Client: My target is an anti-anti-sigma factor from an unclassified Mycobacterium: MAPSGTCRLYRPDPIHVGEVERWGRAEASATATANLVVVSVRGEVDASNGIDLTGYVERHLGIAGTLVLDLSGVGFFGASGLAALRRIDLCCDRTRWQLVASAAVRRALRACHAEDLPQAESVAAAQRQFGGRTEQSAVLVSSSR

My starting binder is this antibody Fv: VH: EVQLVESGGGLIQPGGSLRLSCAASGLTVSKYPMHWVRQAPGKGLEWVSVLLTDGTTKYADSVKGRFTISRNNSKNTLYLQMNSLRAEDTAIYYCARKYRERLDSWGQGTLVTVSS VL: DIQMTQSPSSVSASVGDRVTITCRASQGIFEFLAWYQQKPGKAPQLLIYAASNLESGVPPRFSGSGSGTDFTLTITSLQPEDFASYYCQQLLNASKATFGGGTKVEIK

Predicted complex (target, then binder):
């Protein structure tokens, strides 16, 4: 099932590596486990590719999982990128996703008063935050499925 | 259960001042952007002001310099200080919470009448 | 500032009719637009957010569409409780959160 406007369900699988995509001056990649998706983007997010960012994230999200959106490699981040973050925030529970921002992304968030989006200082910090939750979920899921 | 209750409206002469209150329960006012929206009798909704979570304030041009939005976190209450009131400020004033791209919770409104 | 032009200002309709209300923004607002219903003497109530998402508890006869500058609210089979005023509001974060002029839906 792939409900419109909601996260897609990932089955509990070994590591799922998403297709690498290039959108003009940006590149995205993803890795996923049963309960955690890490999407990484580097380069420039502008009017030409903000929709691609949203679409890529939506294709890699799971209903029961969590998201780390790693934008630490983003050197330019415009209004379309911020709109993409707002779309992602609408489709995810705020307790189940975290943004890792670059300096450019932090400047955009500050300028638009959007610093209340859920953020982590690093991918490793976000993974530790979700690791306890993921570890608990993995025990419950593997014992019954 | 979210509840917003406005108070402090009444009849005032042009040039006067009023302070409106919006007491909140079921939400913490400092955690959400909080808005004032007004509606003149028989007219549409007009956005007035917002207080953002970082303390930033924004105002409609028609009230800038005369109105001040603020909050008291210990009382969980939003305020609108209205100075130099004019006849065109006559309206029902609503407070509302913004939650993820919408004003999802509204108070019942309080009437302000500015008349000589 | 972003101007919201809402039309029509009023419409007369019968129970069962399809009603379409439009809003146009003076500049692009992506999908950050909400629709509200207001019954006489009552506060506005949220119907739709982010152009097309129904708020919980809103009947499925309401739908919203659009992005950028042109947006539509549709009621597919008007019911007696739907006679009310309707407002759009842009919520682009960097701009003041302005409303459309409203549409009164009346029995006729």
């Amino acid at each position: 099932m792939a409900p419109s406007g909601t996260c897609r369900l990932y089955r509990p699988d070994p590591i799922h590596v998403g297709e690498v995509e290039r959108w003009g001056r940006a590149e995205a990649s993803a890795t996923a486990t049963a309960n955690l998706v890490v999407v990484s983007v580097r380069g420039e997010v502008d009017a030409s590719n903000g929709i691609d960012l949203t679409g890529y994230v939506e294709r890699h999200l799971g209903i029961a999982g969590t998201l780390v959106l790693d934008l630490s490699g983003v050197g330019f981040f415009g209004a379309s990128g911020l709109a993409a973050l707002r779309r992602i925030d609408l489709c995810c529970d705020r307790t189940r996703w975290q943004l890792v921002a670059s300096a450019a992304v932090r400047r955009a968030l500050r300028a638009c008063h959007a610093e209340d989006l859920p953020q982590a200082e690093s991918v490793a910090a976000a993974q530790r935050q979700f690791g306890g939750r993921t570890e608990q979920s993995a025990v419950l899921v593997s014992s019954s499925r | 259960e979210v509840q917003l209750v406005e108070s402090g409206g009444g009849l005032i002469q042009p040039g006067g001042s009023l302070r409106l209150s919006c007491a909140a329960s079921g939400l913490t006012v400092s955690k959400y952007p909080m808005h004032w929206v007004r509606q003149a009798p028989g007219k549409g909704l007009e956005w007035v002001s917002v207080l953002l979570t970082d303390g930033t304030t924004k105002y409609a041009d028609s009230v800038k310099g005369r109105f001040t939005i603020s909050r008291n976190n210990s009382k969980n209450t939003l305020y609108l200080q209205m100075n130099s009131l004019r006849a065109e400020d006559t309206a029902i004033y609503y407070c509302a919470r913004k939650y993820r791209e919408r004003l999802d919770s509204w108070g019942q409104g309080t009437l302000v009448t500015v008349s000589s | 500032d972003i101007q919201m032009t809402q039309s029509p200002s009023s419409v007369s309709a019968s129970v069962g009719d399809r009603v379409t209300i439009t809003c146009r923004a003076s500049q692009g607002i992506f999908e950050f637009l909400a629709w509200y219903q207001q019954k006489p003497g009552k506060a506005p109530q949220l119907l739709i957010y982010a152009a097309s998402n129904l708020e919980s508890g809103v009947p499925p006869r309401f739908s919203g569409s659009g992005s950028g500058t042109d947006f539509t609210l549709t009621i597919t089979s008007l019911q007696p409780e739907d006679f009310a005023s309707y407002y759009c509001q842009q919520l682009l974060n960097a701009s003041k959160a302005t409303f459309g002029g409203g549409t009164k839906v009346e029995i006729k």

Where do they meet?

Consultant: Along a largely helical stretch of the target from Ala79 to Leu90, the loop after it, and another loop around His113. Structures and outcomes here are computed rather than measured, with each effect taken from a comparison of predicted interfaces. Numbering is sequential along each chain, and residues without a VH or VL label are the target's.

Client: What does VH D54N/VL L91I do? VH Asp54 sits near Glu115, and the backbone of VL Leu91 hydrogen-bonds to Arg86.

Consultant: The modelled interaction gets stronger, and this variant becomes the parent sequence. VH Asn54 makes no lasting contact, VL Ile91 keeps the backbone bond, and VH Lys58 gains a salt bridge to Glu115. Relief of repulsion between two acids may explain it, though neither mutation is tested alone.

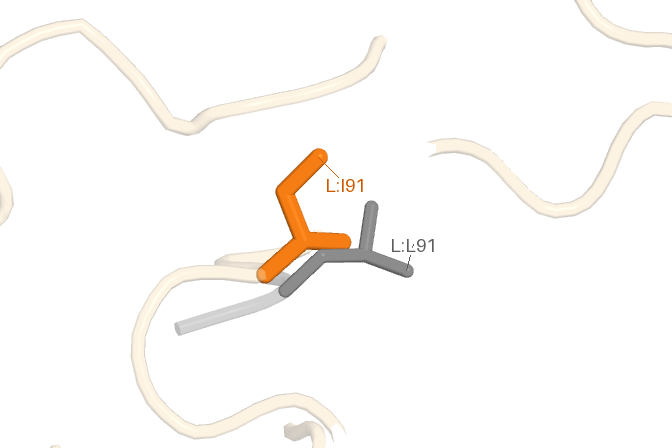
VL L91I, with the old binder laid onto the new pose, old side chain gray and new orange; target residues, otherwise blue, are too distant to appear. These views use one predicted model apiece and draw its polar contacts as dashes; the text goes by what most predictions agree on, which may be fewer bonds.

Client: And VL I91L/S95R? VL Ile91 has that bond to Arg86, while VL Ser95 rests against His113 and hydrogen-bonds to the backbones of His113 and Asp116.

Consultant: This weakens the modelled interaction. VL Leu91 only grazes Arg86, and VL Arg95 still meets His113 but loses both hydrogen bonds. A small polar residue probably fits this loop better.

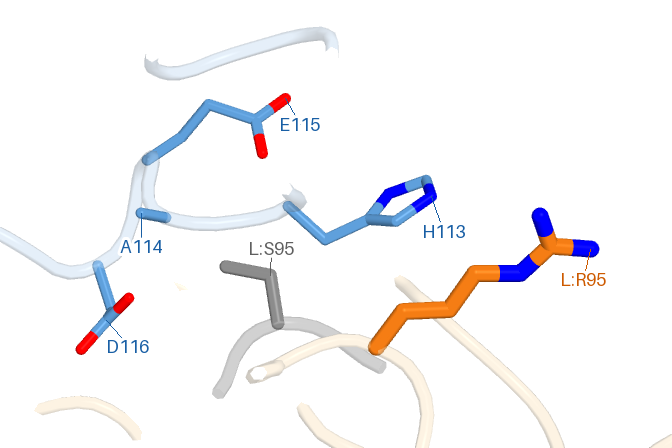
VL S95R beside target His113, Ala114, Glu115 and Asp116.

Client: What about VH E101R/VL I91Y? VH Glu101 forms a salt bridge with Arg86 and lies against Asp89 and Leu90, and VL Ile91 also bonds to Arg86.

Consultant: The modelled interaction is far weaker, with no reliable placement of the binder. A positive charge facing Arg86 and a bulky ring nearby could each be responsible.

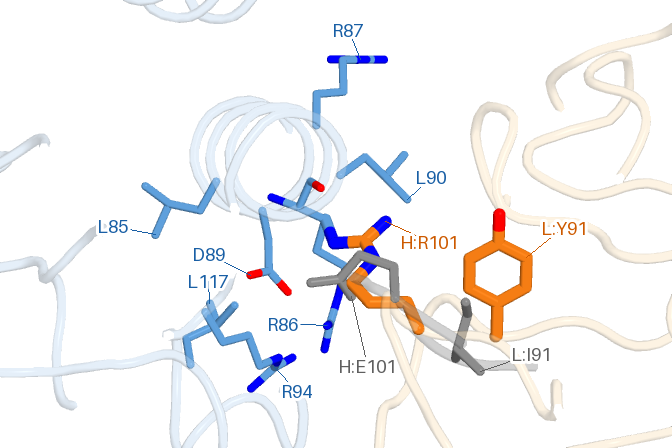
VH E101R/VL I91Y with target residues including Arg86, Asp89 and Leu90.

Client: How does VH K98R/Y99L fare? VH Lys98 pairs with Asp116, close to the like charge of Arg86, and VH Tyr99 hydrogen-bonds to the Asp93 backbone.

Consultant: Predicted binding weakens sharply. The pose is too uncertain to give a reason, but keeping the positive charge is not enough to preserve the fit.

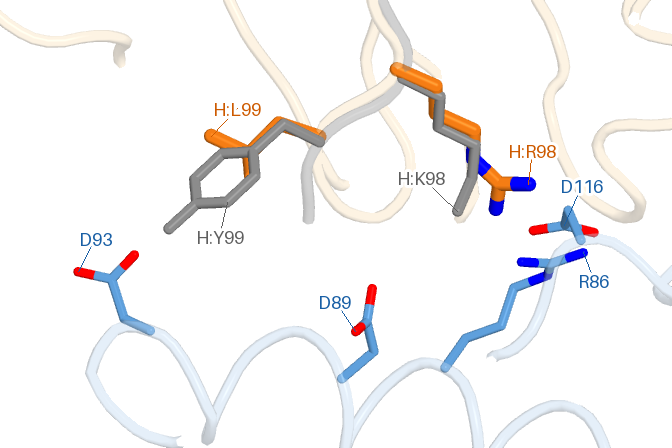
VH K98R/Y99L laid onto the parent's pose, with target Arg86, Asp89, Asp93 and Asp116.

Client: Take VH E101I/VL F30N. VH Glu101 pairs with Arg86, and VL Phe30 covers Ala79 and Ala83.

Consultant: The result is a much weaker modelled interaction. VH Ile101 touches Arg86 and Leu90 but cannot form a salt bridge, and VL Asn30 merely brushes Ala83 and Arg87. The lost charge pair and lost hydrophobic cover may both matter.

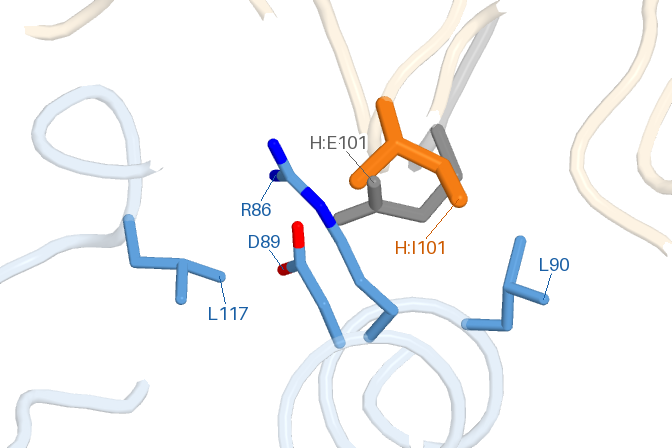
VH E101I among target Arg86, Asp89, Leu90 and Leu117.

Client: What of VH Y99F/R100Y? VH Tyr99 bonds to Asp93, while VH Arg100 forms a salt bridge with Asp89 and hydrogen-bonds to the backbones of Cys92 and Thr95.

Consultant: The modelled interaction gets far weaker, and no dependable pose emerges. Phenylalanine lacks tyrosine's hydroxyl, and tyrosine lacks arginine's charge and multiple donors, so the polar grip on this loop probably suffers.

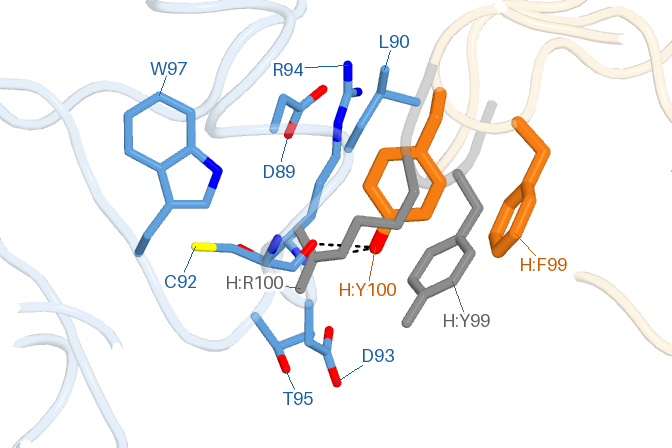
VH Y99F/R100Y near target Asp89, Cys92, Asp93 and Thr95.

Client: And VH R100N/VL F32D/VL S95Y? VH Arg100 holds Asp89 and the following loop, VL Phe32 lies on Ala83 and Arg86, and VL Ser95 bonds to His113 and Asp116.

Consultant: Predicted binding is much weaker, and the binder sits differently. VH Asn100 hydrogen-bonds to Asp52 and Arg59, VL Asp32 pairs with Arg87, and VL Tyr95 finds no stable partner. Altering all these anchors together probably undoes the original fit.

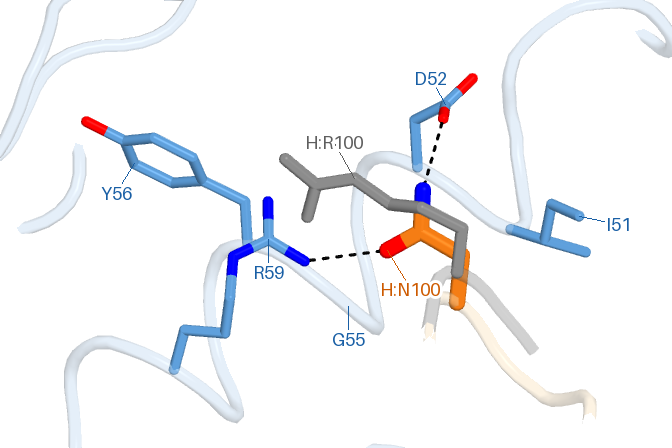
VH R100N, with the old binder laid onto the new pose, near target Asp52, Tyr56 and Arg59.

Client: What happens with VH K58G/VL Y49F? VH Lys58 pairs with Glu115, and the framework residue VL Tyr49 touches Leu90.

Consultant: The modelled interaction weakens. VL Phe49 still touches Leu90, but VH Gly58 has no side chain to reach Glu115, and VH Arg100 loses its bridge to Asp89. Those missing charge pairs are the likelier cause.

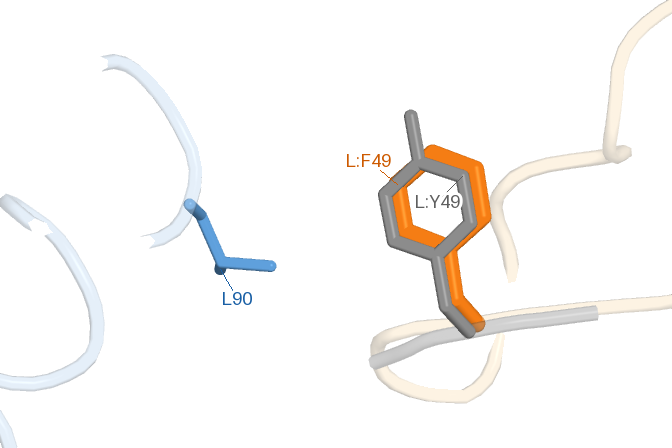
VL Y49F beside target Leu90.

Client: Consider VH R100N/VL N93D. VH Arg100 pairs with Asp89, and VL Asn93 sits against Cys112 and His113.

Consultant: That variant greatly weakens the modelled interaction. VH Asn100 bonds to the backbones of Asp89, Leu90 and Cys92, and VL Asp93 to His113, but backbone bonds from VL Ile91 and VL Ser95 disappear. Neutral hydrogen bonds may not replace the salt bridge, and another acid may suit the Glu115 and Asp116 loop poorly.

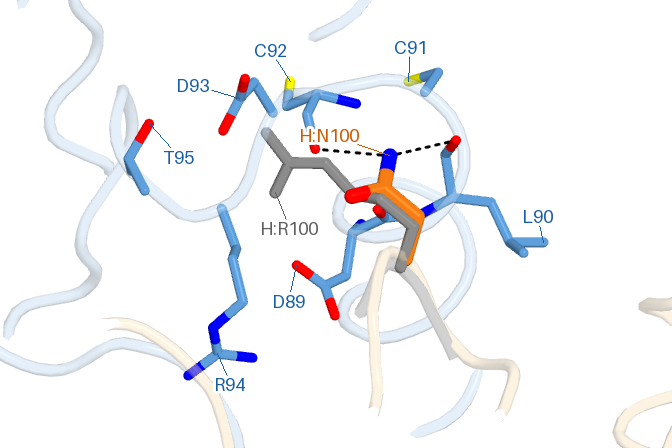
VH R100N along target residues Asp89 to Thr95.

Client: How about VL N93Q/A94G/K96H? All the old residues touch His113, VL Ala94 through a backbone hydrogen bond, and VL Asn93 also meets Cys112.

Consultant: The modelled interaction is essentially unchanged, so the parent sequence stays. The new residues keep those contacts, which probably explains the tolerance. Elsewhere, VH Arg100 loses Asp89 while VH Lys31 and VH Tyr32 pick up the target's Arg94.

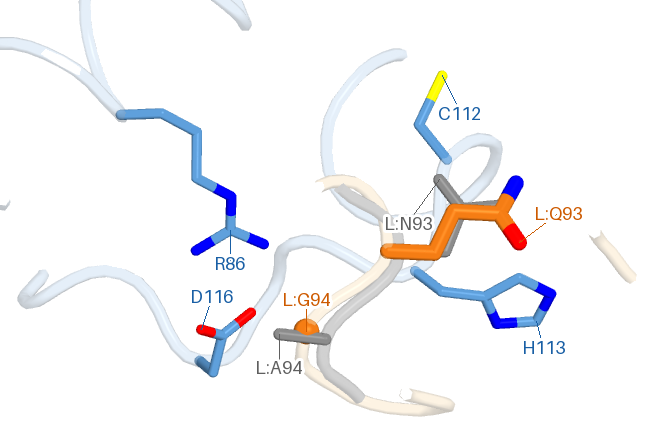
VL N93Q/A94G with target Arg86, Cys112, His113 and Asp116.

Client: And VH E101D/VL F30H/VL L92I? VH Glu101 pairs with Arg86, VL Phe30 covers Ala79 and Ala83, and VL Leu92 touches Leu82 while its backbone bonds to Arg86.

Consultant: Here the modelled interaction is far weaker. VL Ile92 keeps its contacts, and VL His30 trades Ala79 for a hydrogen bond to Arg87. VH Asp101 hardly reaches Arg86, and VH Lys98 loses its bridge to Asp116. The acid's length may matter as well as its charge.

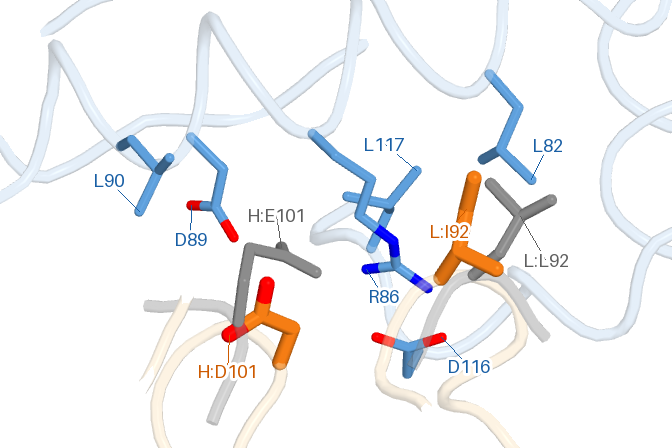
VH E101D/VL L92I near target Leu82, Arg86, Asp89 and Asp116.

Client: What does VH E101R/VL L92F give? Both old residues engage Arg86, and VL Leu92 also touches Leu82.

Consultant: A large loss of predicted strength, with a shifted pose. VH Arg101 pairs with Asp89 but sits near the positive Arg86, and VL Phe92 leaves Leu82 to lean on Arg86. Repulsion and added bulk plausibly displace the binder, which also loses its bridge to Glu115.

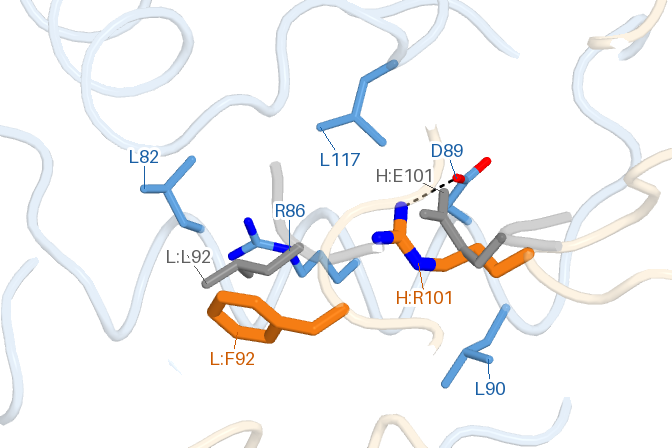
VH E101R/VL L92F with target Leu82, Arg86, Asp89 and Leu90.

Client: Suppose it is VH E101I/VL F30N/VL I91L. VH Glu101 and VL Ile91 hold Arg86, and VL Phe30 lies over Ala79 and Ala83.

Consultant: The modelled interaction becomes much weaker. VH Ile101 retains only Leu90, while VL Asn30 and VL Leu91 scarcely meet the target. As with the earlier VH E101I/VL F30N variant, the hold on the helix seems to loosen.

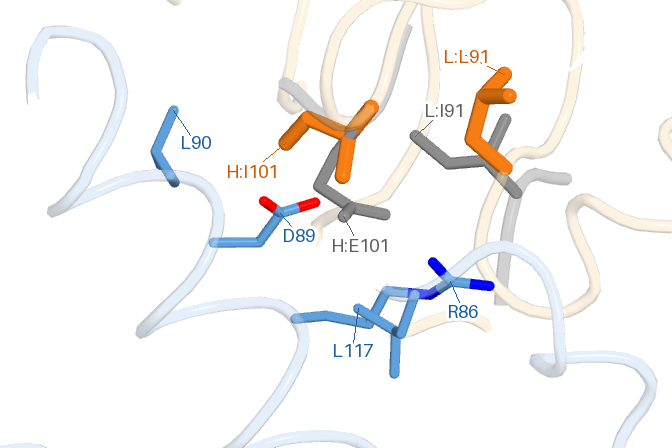
VH E101I/VL I91L beside target Arg86, Asp89, Leu90 and Leu117.

Client: What about VL F32D/I91Y? VL Phe32 rests on Ala83 and Arg86, and the VL Ile91 backbone bonds to Arg86.

Consultant: Predicted binding gets far weaker, leaving no trustworthy pose. Lost aromatic packing or crowding by tyrosine could explain it. Each mutation also appears in another much weaker variant, but never alone.

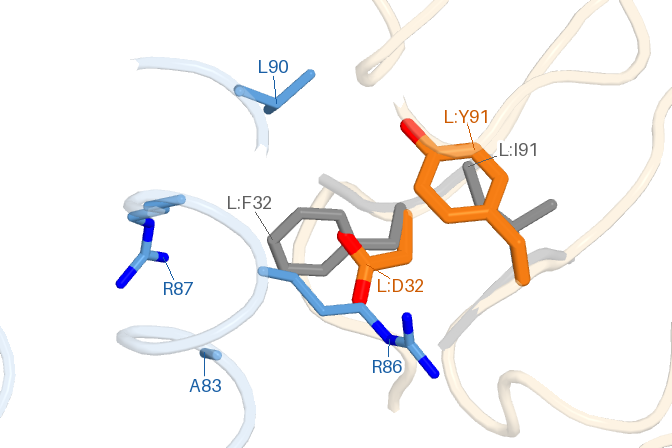
VL F32D/I91Y laid onto the parent's pose, with target Ala83, Arg86, Arg87 and Leu90.

Client: And VH K31S/VL N93Q/VL A94G? VH Lys31 lies near Arg133, VL Asn93 touches Cys112 and His113, and VL Ala94 bonds to the His113 backbone.

Consultant: The modelled interaction strengthens, making this the parent sequence. VH Ser31 has no persistent contact, and VL Gln93 and VL Gly94 keep the old ones. VL Phe32 gains Arg87, and VL Ser95 adds a bond to the Glu115 backbone. Both VL mutations were neutral alongside VL K96H, so relief of repulsion from Arg133 is a plausible cause, though VH K31S is not isolated.

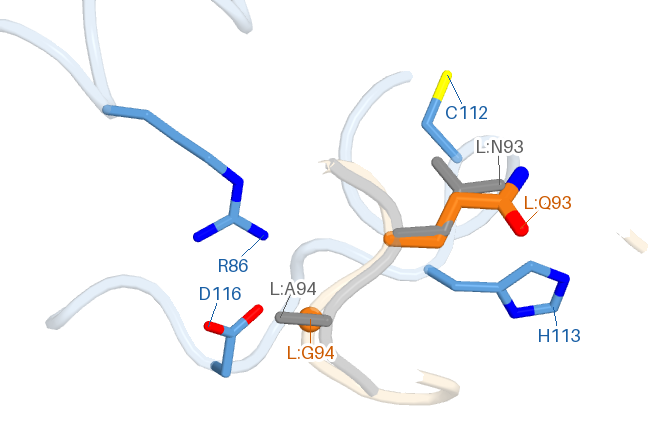
VL N93Q/A94G beside target Arg86, Cys112, His113 and Asp116.

Client: Which design comes out best overall?

Consultant: That one, carrying VH K31S/D54N and VL L91I/N93Q/A94G. Its modelled interaction is far stronger than the starting design's, and its interface is predicted with confidence. The sequence is: VH: EVQLVESGGGLIQPGGSLRLSCAASGLTVSSYPMHWVRQAPGKGLEWVSVLLTNGTTKYADSVKGRFTISRNNSKNTLYLQMNSLRAEDTAIYYCARKYRERLDSWGQGTLVTVSS VL: DIQMTQSPSSVSASVGDRVTITCRASQGIFEFLAWYQQKPGKAPQLLIYAASNLESGVPPRFSGSGSGTDFTLTITSLQPEDFASYYCQQILQGSKATFGGGTKVEIK

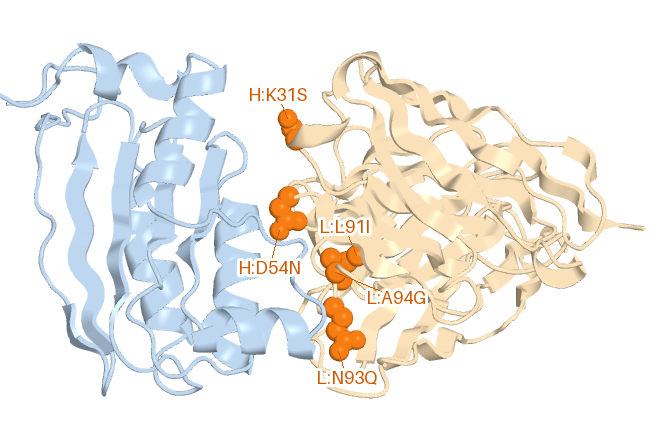
The whole final complex, target pale blue and binder pale orange, with side chains that differ from the start as orange spheres.

Client: So what does this target want from a binder?

Consultant: The predictions favor matched charges with enough reach: VH Glu101 for Arg86, VH Arg100 for Asp89 and the adjoining backbone, VH Lys98 for Asp116, and VH Lys58 for Glu115. Along the helix, they favor aromatic rings at VL positions 30 and 32 and an aliphatic side chain at VL 92 against Leu82. The His113 loop appears to suit backbone hydrogen bonds and a small polar residue at VL 95, with some freedom at VL 93, 94 and 96.

Because the mutations come in groups, these preferences are inferences. They argue against like charges near Glu115 or Arg133, tyrosine at VL 91, replacing VH Arg100, and shortening, neutralizing or reversing the charge of VH Glu101.